Recognizing a helical surface of FliT

A helical surface that mixes aliphatic side chains with charged ones poses a double problem: a partner must cover the nonpolar patches without stranding a charge or crowding the backbone. The target here was the flagellar protein FliT from Alphaproteobacteria, and its partner was a 94-residue minibinder. All structures were computed, and every effect on binding described here came from calculation rather than experiment.

Target sequence: MNILDSILEKWNRNKDIESLISEGLFSDETAIRSALEILPDLERAPILNQLNEIESAIILYIEEIDQEKKDIKKQLDATLKSAKACLSYGSSIDIQNKGRE

Starting binder: MSEEEEEEIEEFAEELEDIISSGEFDEEAEEEIEELAAEHLSRGAEFFAFLVEQLQDRFERRIASASPSTKAALEKKFVRLLRALLRAFKAANL

Modelled complex:
Amino acid sequence: MNILDSILEKWNRNKDIESLISEGLFSDETAIRSALEILPDLERAPILNQLNEIESAIILYIEEIDQEKKDIKKQLDATLKSAKACLSYGSSIDIQNKGRE
Amino acid sequence: MSEEEEEEIEEFAEELEDIISSGEFDEEAEEEIEELAAEHLSRGAEFFAFLVEQLQDRFERRIASASPSTKAALEKKFVRLLRALLRAFKAANL
Repeated sequence: MNILDSILEKWNRNKDIESLISEGLFSDETAIRSALEILPDLERAPILNQLNEIESAIILYIEEIDQEKKDIKKQLDATLKSAKACLSYGSSIDIQNKGRE
Repeated sequence: MSEEEEEEIEEFAEELEDIISSGEFDEEAEEEIEELAAEHLSRGAEFFAFLVEQLQDRFERRIASASPSTKAALEKKFVRLLRALLRAFKAANL
């Protein structure tokens, strides 16, 4: 079973780009291109369409990760800034856990 | 923060890094991590900040030699980890 068969089987199963990336199936672009070049012309076009669909999904996934990184950085910075301000202004941080009274 | 407390957090960061690098980081692992982290994070913002700093440093070193696809997978897991830790910190202190 070549690399294309593995990629397409996983993609067609549930269209889960995150799983496809985390399994490392797209890590060897040279192997993917080599597998494409040996395909008969009739088989190549539909496979290229699916790979274009996957490529678009990868781009969106990377953009989503980049946005998530920015969001968590903002939340971390804001939370730590608030906590440091509390420490700077007083000793009333003895009850910071709202679940403990 | 004492050198002993820093070593405790560094060891915890190493354990968390190992968990996210193992390839399985499901919702049950997130809940377990939040529970384990609560003890460290209930000690205050200084401990949380140091833990985040240690994790960011370890993550940056790990992805420096990673392939693009491995980098993307690790970045996603690292974001999930940071969100879990942030939730644990808020629960313990807010």

In the starting model, the binder's third helix met target Leu76 and Leu80, while its fourth ran along the target from Ile65 to Ala83. Each variant carried edits to the binder and was compared with the current lead, initially this starting design.

A73V with F89S was predicted to leave binding essentially unchanged. In the fourth helix, Val73 settled against target Ile21, which alanine had only grazed, while Ser89 gave up the phenyl ring's contacts with target Thr79 and Ala83. The pose shifted, and gains may have offset losses. Neither edit was kept.

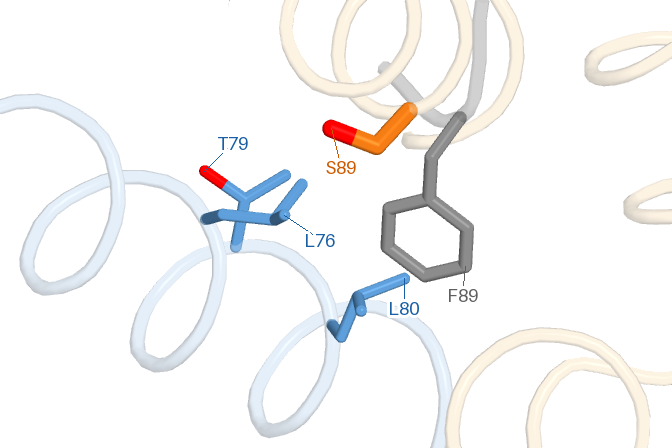
F89S near target Leu76, Thr79 and Leu80, with the old binder laid onto the new pose, the old side chain gray, the new one orange and target residues blue. Throughout, dashed lines are the polar contacts of just the one model drawn; the text counts only contacts that most of the models share.

For S69A, the predicted effect was neutral. Removing the hydroxyl, near the start of the fourth helix, turned glancing contacts with target Ile21, Gly24 and Ser27 into packing against Ile21. So small a nonpolar contact apparently added little, and serine stayed.

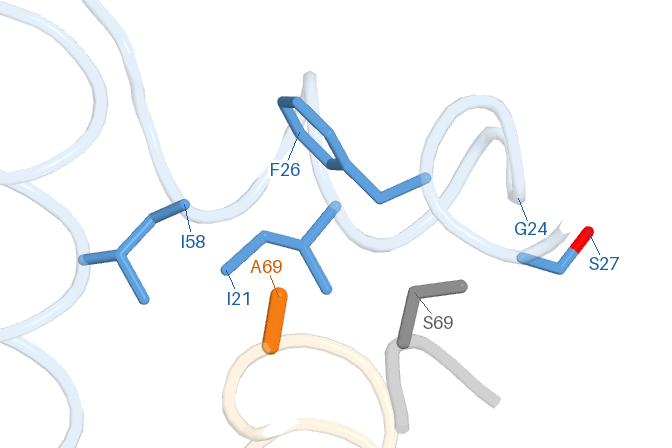
S69A beside target Ile21, Gly24, Phe26, Ser27 and Ile58.

Q56M with L86W was predicted to diminish binding sharply, and the pair was dropped. Binder Gln56 had made no steady contact, whereas Leu86 had nestled among target Gln75, Leu76 and Thr79. The variant could not be placed reliably. An indole may have been too large for the leucine's space, though the edits were not separated.

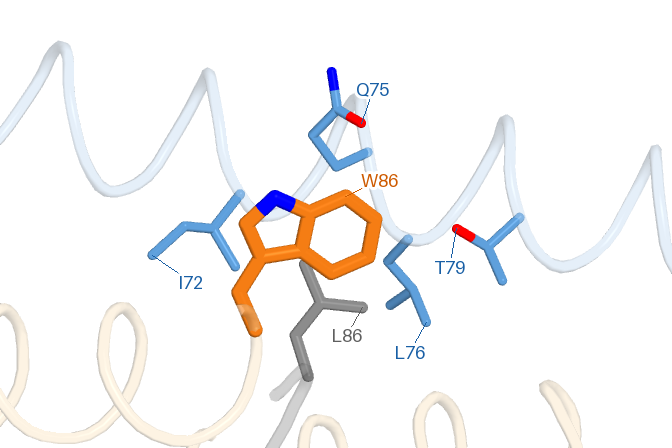
L86W with target Ile72, Gln75, Leu76 and Thr79.

R83K with A92G left the modelled interaction about as strong as before, and the current lead stood. Binder Lys83 kept arginine's contact with target Ile72 but lost its salt bridge to Glu68, while position 92 stayed clear of the target. That particular ion pair seemed dispensable.

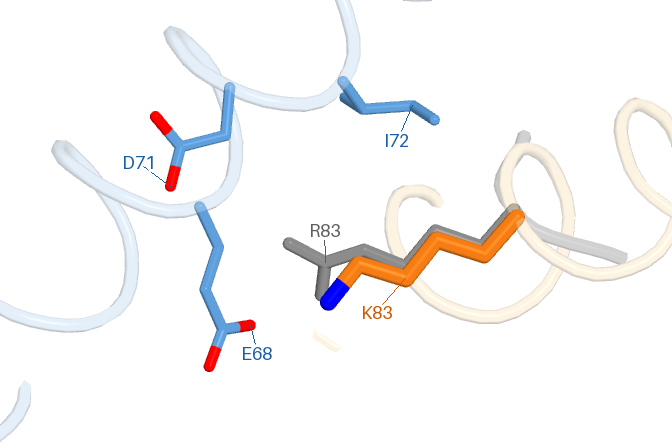
R83K near target Glu68, Asp71 and Ile72.

V52Y made no appreciable difference to predicted binding and was not adopted. The tyrosine, in the third helix, lay against target Leu76 as valine had, but binder Ala49 lost touch with target Leu80. The ring was accommodated without finding a new partner.

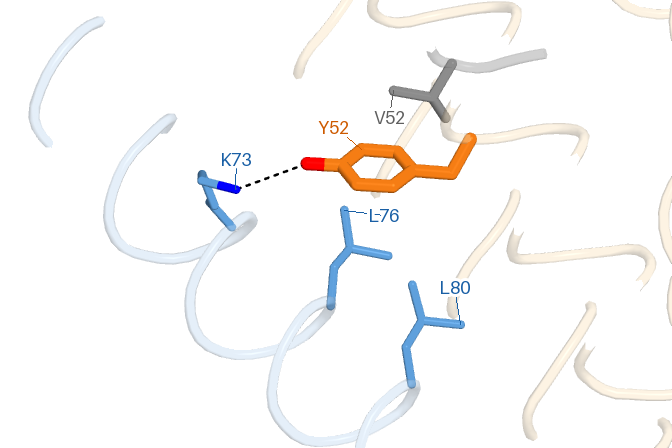
V52Y with target Lys73, Leu76 and Leu80.

K76L was predicted to destabilize the complex, so lysine was retained. Binder Lys76 had served two purposes, resting against target Ile65 and forming a salt bridge with Glu68. Leucine offers hydrocarbon but no countercharge, which may explain why no dependable binding mode emerged.

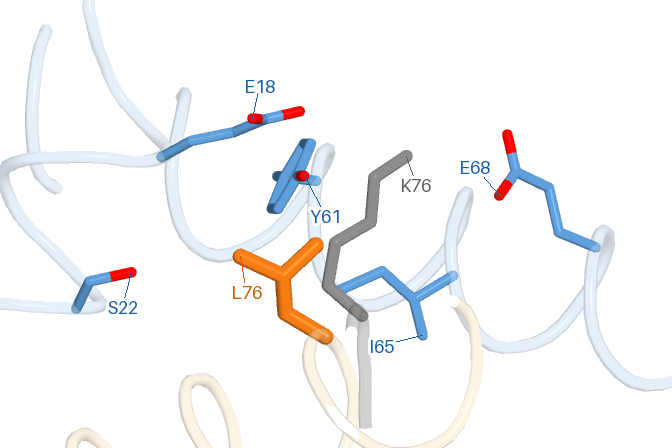
K76L amid target Glu18, Ser22, Tyr61, Ile65 and Glu68.

With A49I and V52F, the modelled interaction got weaker, and both were discarded. Binder Ala49 and Val52 had touched target Leu80 and Leu76, respectively, and enlarging both left the pose uncertain. Since position 52 had accepted tyrosine, crowding at 49 was the likelier cause, although this was not isolated.

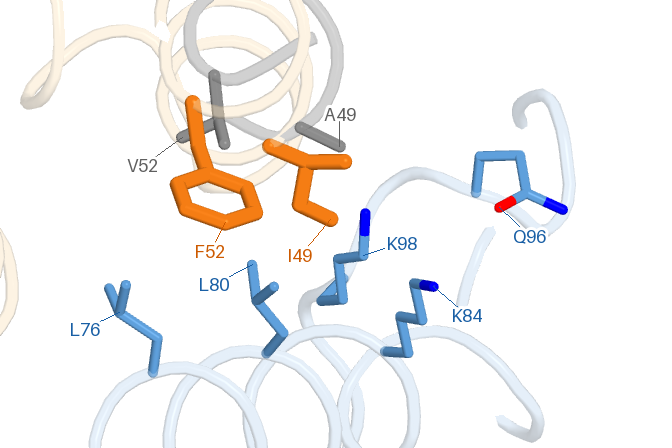
A49I and V52F with target Leu76, Leu80, Lys84, Gln96 and Lys98.

A72Y with L94S had a negligible predicted effect and was not carried forward. Binder Ala72 had brushed target Ile21 and Ile65; tyrosine instead reached Ile62, and binder Lys76 gained contact with target Tyr61. The terminal residue 94 remained outside the interface. The contacts did not explain why the extra packing brought no benefit.

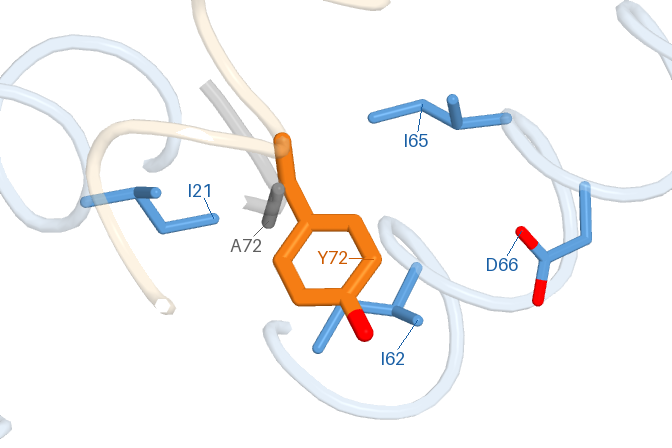
A72Y near target Ile21, Ile62, Ile65 and Asp66.

For V79L with L82R, the predicted effect was strongly negative, and the current lead was unchanged. Midway along the fourth helix, Val79 had fitted against target Glu68 and Lys69, and Leu82 had covered target Ile72. No trustworthy pose remained. Extra length at 79, a charge against the isoleucine, or both could have been responsible.

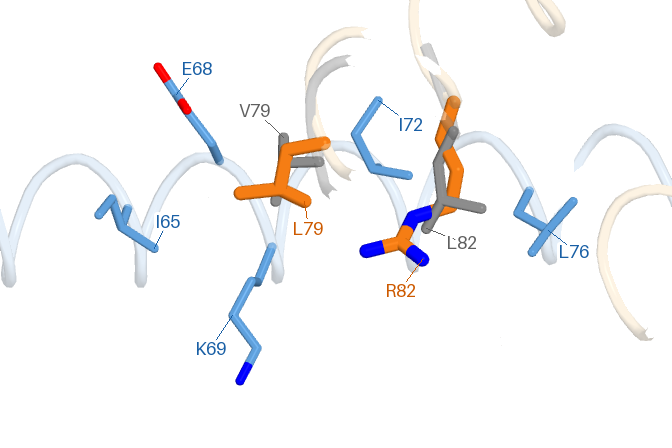
V79L and L82R facing target Ile65, Glu68, Lys69, Ile72 and Leu76.

L86A with A91Y was predicted to impair binding severely and was set aside. The arrangement of the chains became uncertain. Binder Ala91 had not engaged the target, so suspicion fell on position 86, where a methyl group could hardly replace leucine's reach to target Gln75, Leu76 and Thr79.

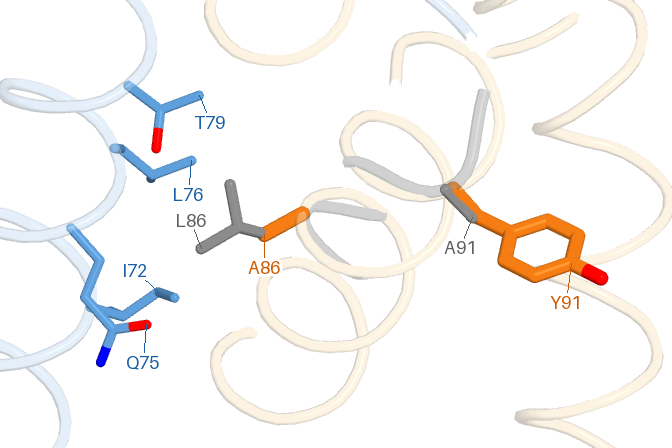
L86A and A91Y, laid onto the earlier design's pose, with target Ile72, Gln75, Leu76 and Thr79.

A49L with N93L weakened the modelled interaction, and neither was retained. Binder Asn93 had lacked a steady partner, while Ala49 had sat against target Leu80. The pose was again unresolved with a larger residue at 49, consistent with limited room there, though N93L may have contributed.

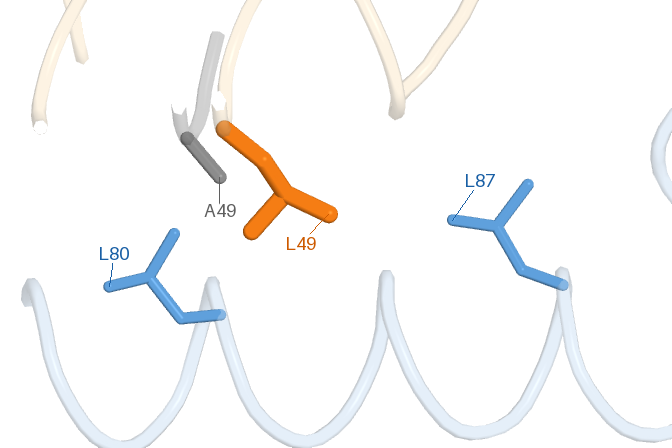
A49L beside target Leu80 and Leu87.

V79K was predicted to diminish binding, and valine stayed. A lysine might have paired with target Glu68, but it would also have approached the like charge of target Lys69, and no credible pose was found. Together with the Leu79 variant, this suggested that the spot favored a compact side chain.

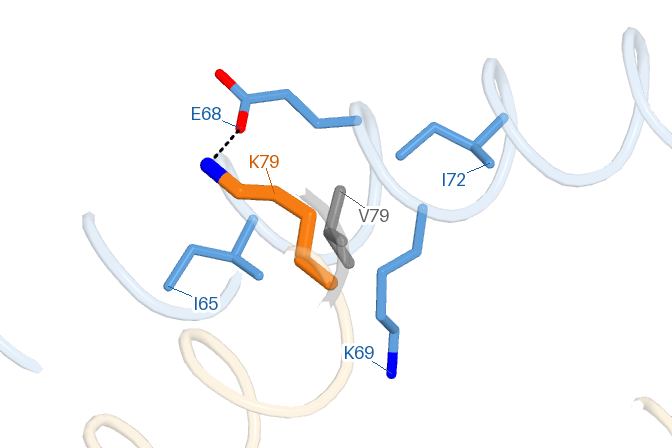
V79K with target Ile65, Glu68, Lys69 and Ile72.

E75L was predicted to improve binding, and this variant became the current lead. Binder Glu75 had formed a salt bridge with target Lys69 but also lay near the negative charge of Asp66. Leucine gave up both interactions and leaned on target Ile65. The pose shifted, bringing binder Lys71 onto target Ile62 and binder Ala72 onto target Ile21, while several other contacts lapsed, including that of binder Ala49. Relief of repulsion and new nonpolar contact plausibly outweighed the lost ion pair.

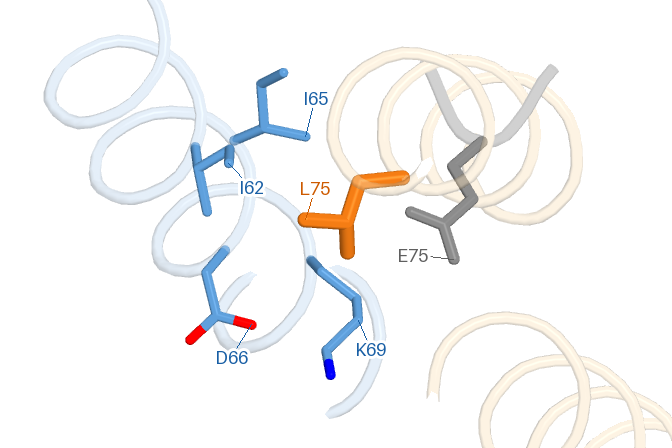
E75L among target Ile62, Ile65, Asp66 and Lys69.

The predicted effect of L75F with L86A was negative, so both leucines remained. Binder Phe75 spread across target Ile62, Ile65, Asp66 and Lys69, and binder Lys76 gained a hydrogen bond to target Ser22. Ala86, however, lost target Gln75 and scarcely reached Leu76. That loss probably dominated, leaving the merit of phenylalanine itself unsettled.

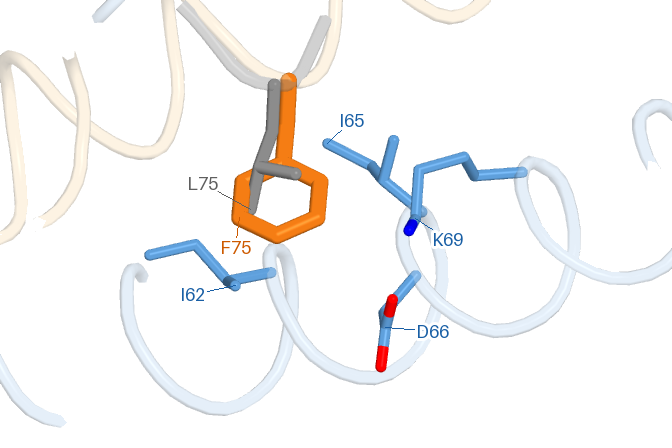
L75F with target Ile62, Ile65, Asp66 and Lys69.

P68Y with L75V was predicted to destabilize the complex greatly and was rejected. Binder Pro68, at the head of the fourth helix, had only skimmed target Ile58 and Ile62, and the variant had no well-defined pose. Losing proline may have disturbed the helix start, or valine may have been too short to cover target Ile65.

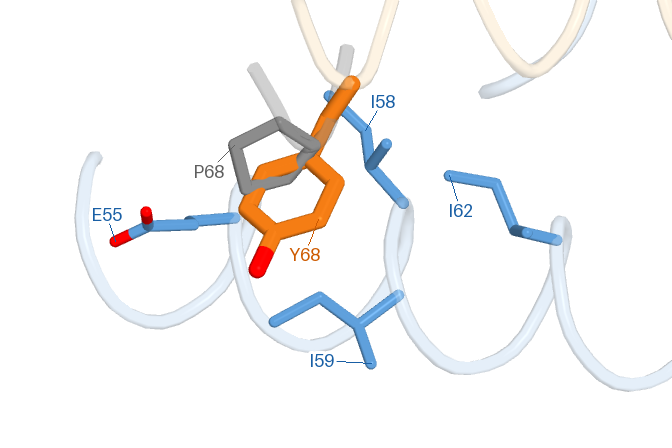
P68Y near target Glu55, Ile58, Ile59 and Ile62.

With A45P and F48L, the modelled interaction got stronger, making this the current lead. In the third helix, Pro45 met target Ala83 and Leu87, where alanine had touched Lys84. Leu48 spanned target Leu76 and Leu80, whereas phenylalanine had by then contacted only Leu80. Binder Ala49 and Lys76 regained target Leu80 and Ile65, respectively, though two other contacts were lost. The aliphatic pair seemed to fit this leucine-rich stretch more closely, but neither edit could be credited alone.

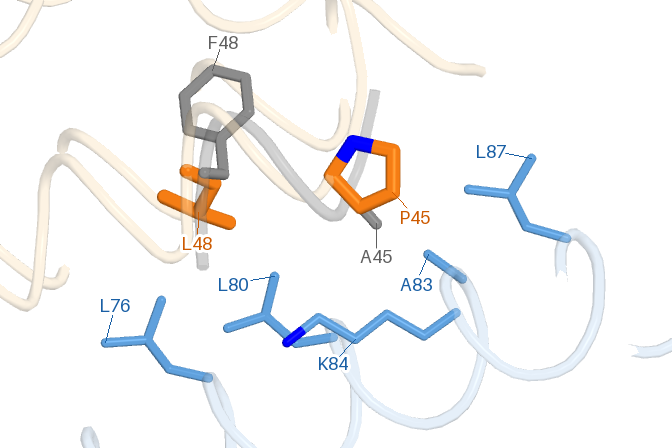
A45P and F48L against target Leu76, Leu80, Ala83, Lys84 and Leu87.

L75M with L82V was predicted to boost binding, and both edits were kept. In the current lead, binder Leu75 had only lightly touched its neighbors; methionine, flexible and unbranched, packed against target Ile62, Ile65 and Asp66. Binder Val82 kept target Ile72 but released Leu76, and binder Leu86 now reached Ile72 too. Binder Ser67 gained target Glu29, while a hydrogen bond from binder Gln56 to target Lys73 disappeared. Methionine's reach was a plausible explanation, although the smaller valine may also have helped the helix settle.

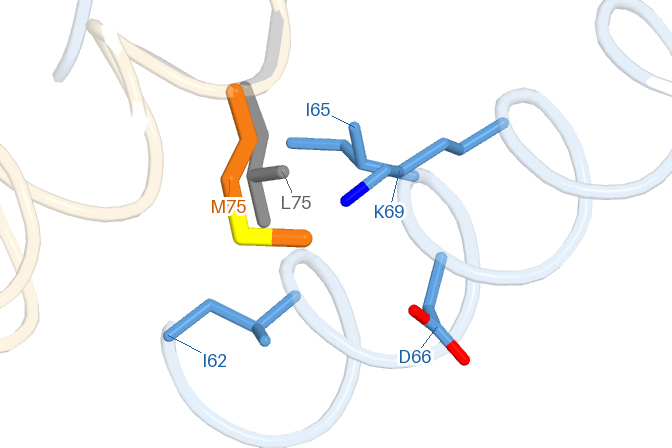
L75M with target Ile62, Ile65, Asp66 and Lys69.

This variant was the best overall. It differed from the start by A45P, F48L, E75M and L82V, and was predicted to bind far better, through a confidently modelled interface.

Final binder: MSEEEEEEIEEFAEELEDIISSGEFDEEAEEEIEELAAEHLSRGPEFLAFLVEQLQDRFERRIASASPSTKAALMKKFVRLVRALLRAFKAANL

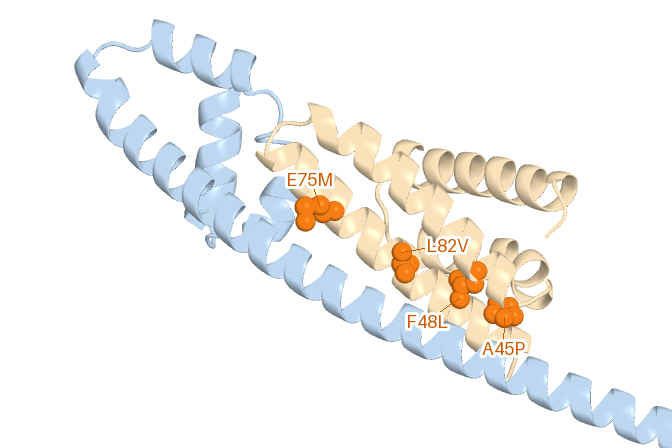
The final complex, with the target pale blue, the binder pale orange and the side chains that differ from the start as orange spheres.

The predictions favored a largely aliphatic binder face with side chains matched to the available space. In the fourth helix, that meant methionine or leucine at 75 by target Ile62 and Ile65, compact valine at 79, a nonpolar residue at 82 over target Ile72, and leucine at 86 against target Gln75, Leu76 and Thr79. Binder Lys76, paired with target Glu68, was the charge most clearly worth keeping. In the third helix, Pro45 and Leu48 together, with small Ala49, suited the target stretch from Leu76 to Leu87, while position 52 tolerated a ring. The predictions argued against an acid at 75 near target Asp66, against leucine at 76 and against lysine at 79. With less certainty, because those edits came in pairs, they also disfavored bulk at 49, a charge at 82, and either shrinking or enlarging Leu86.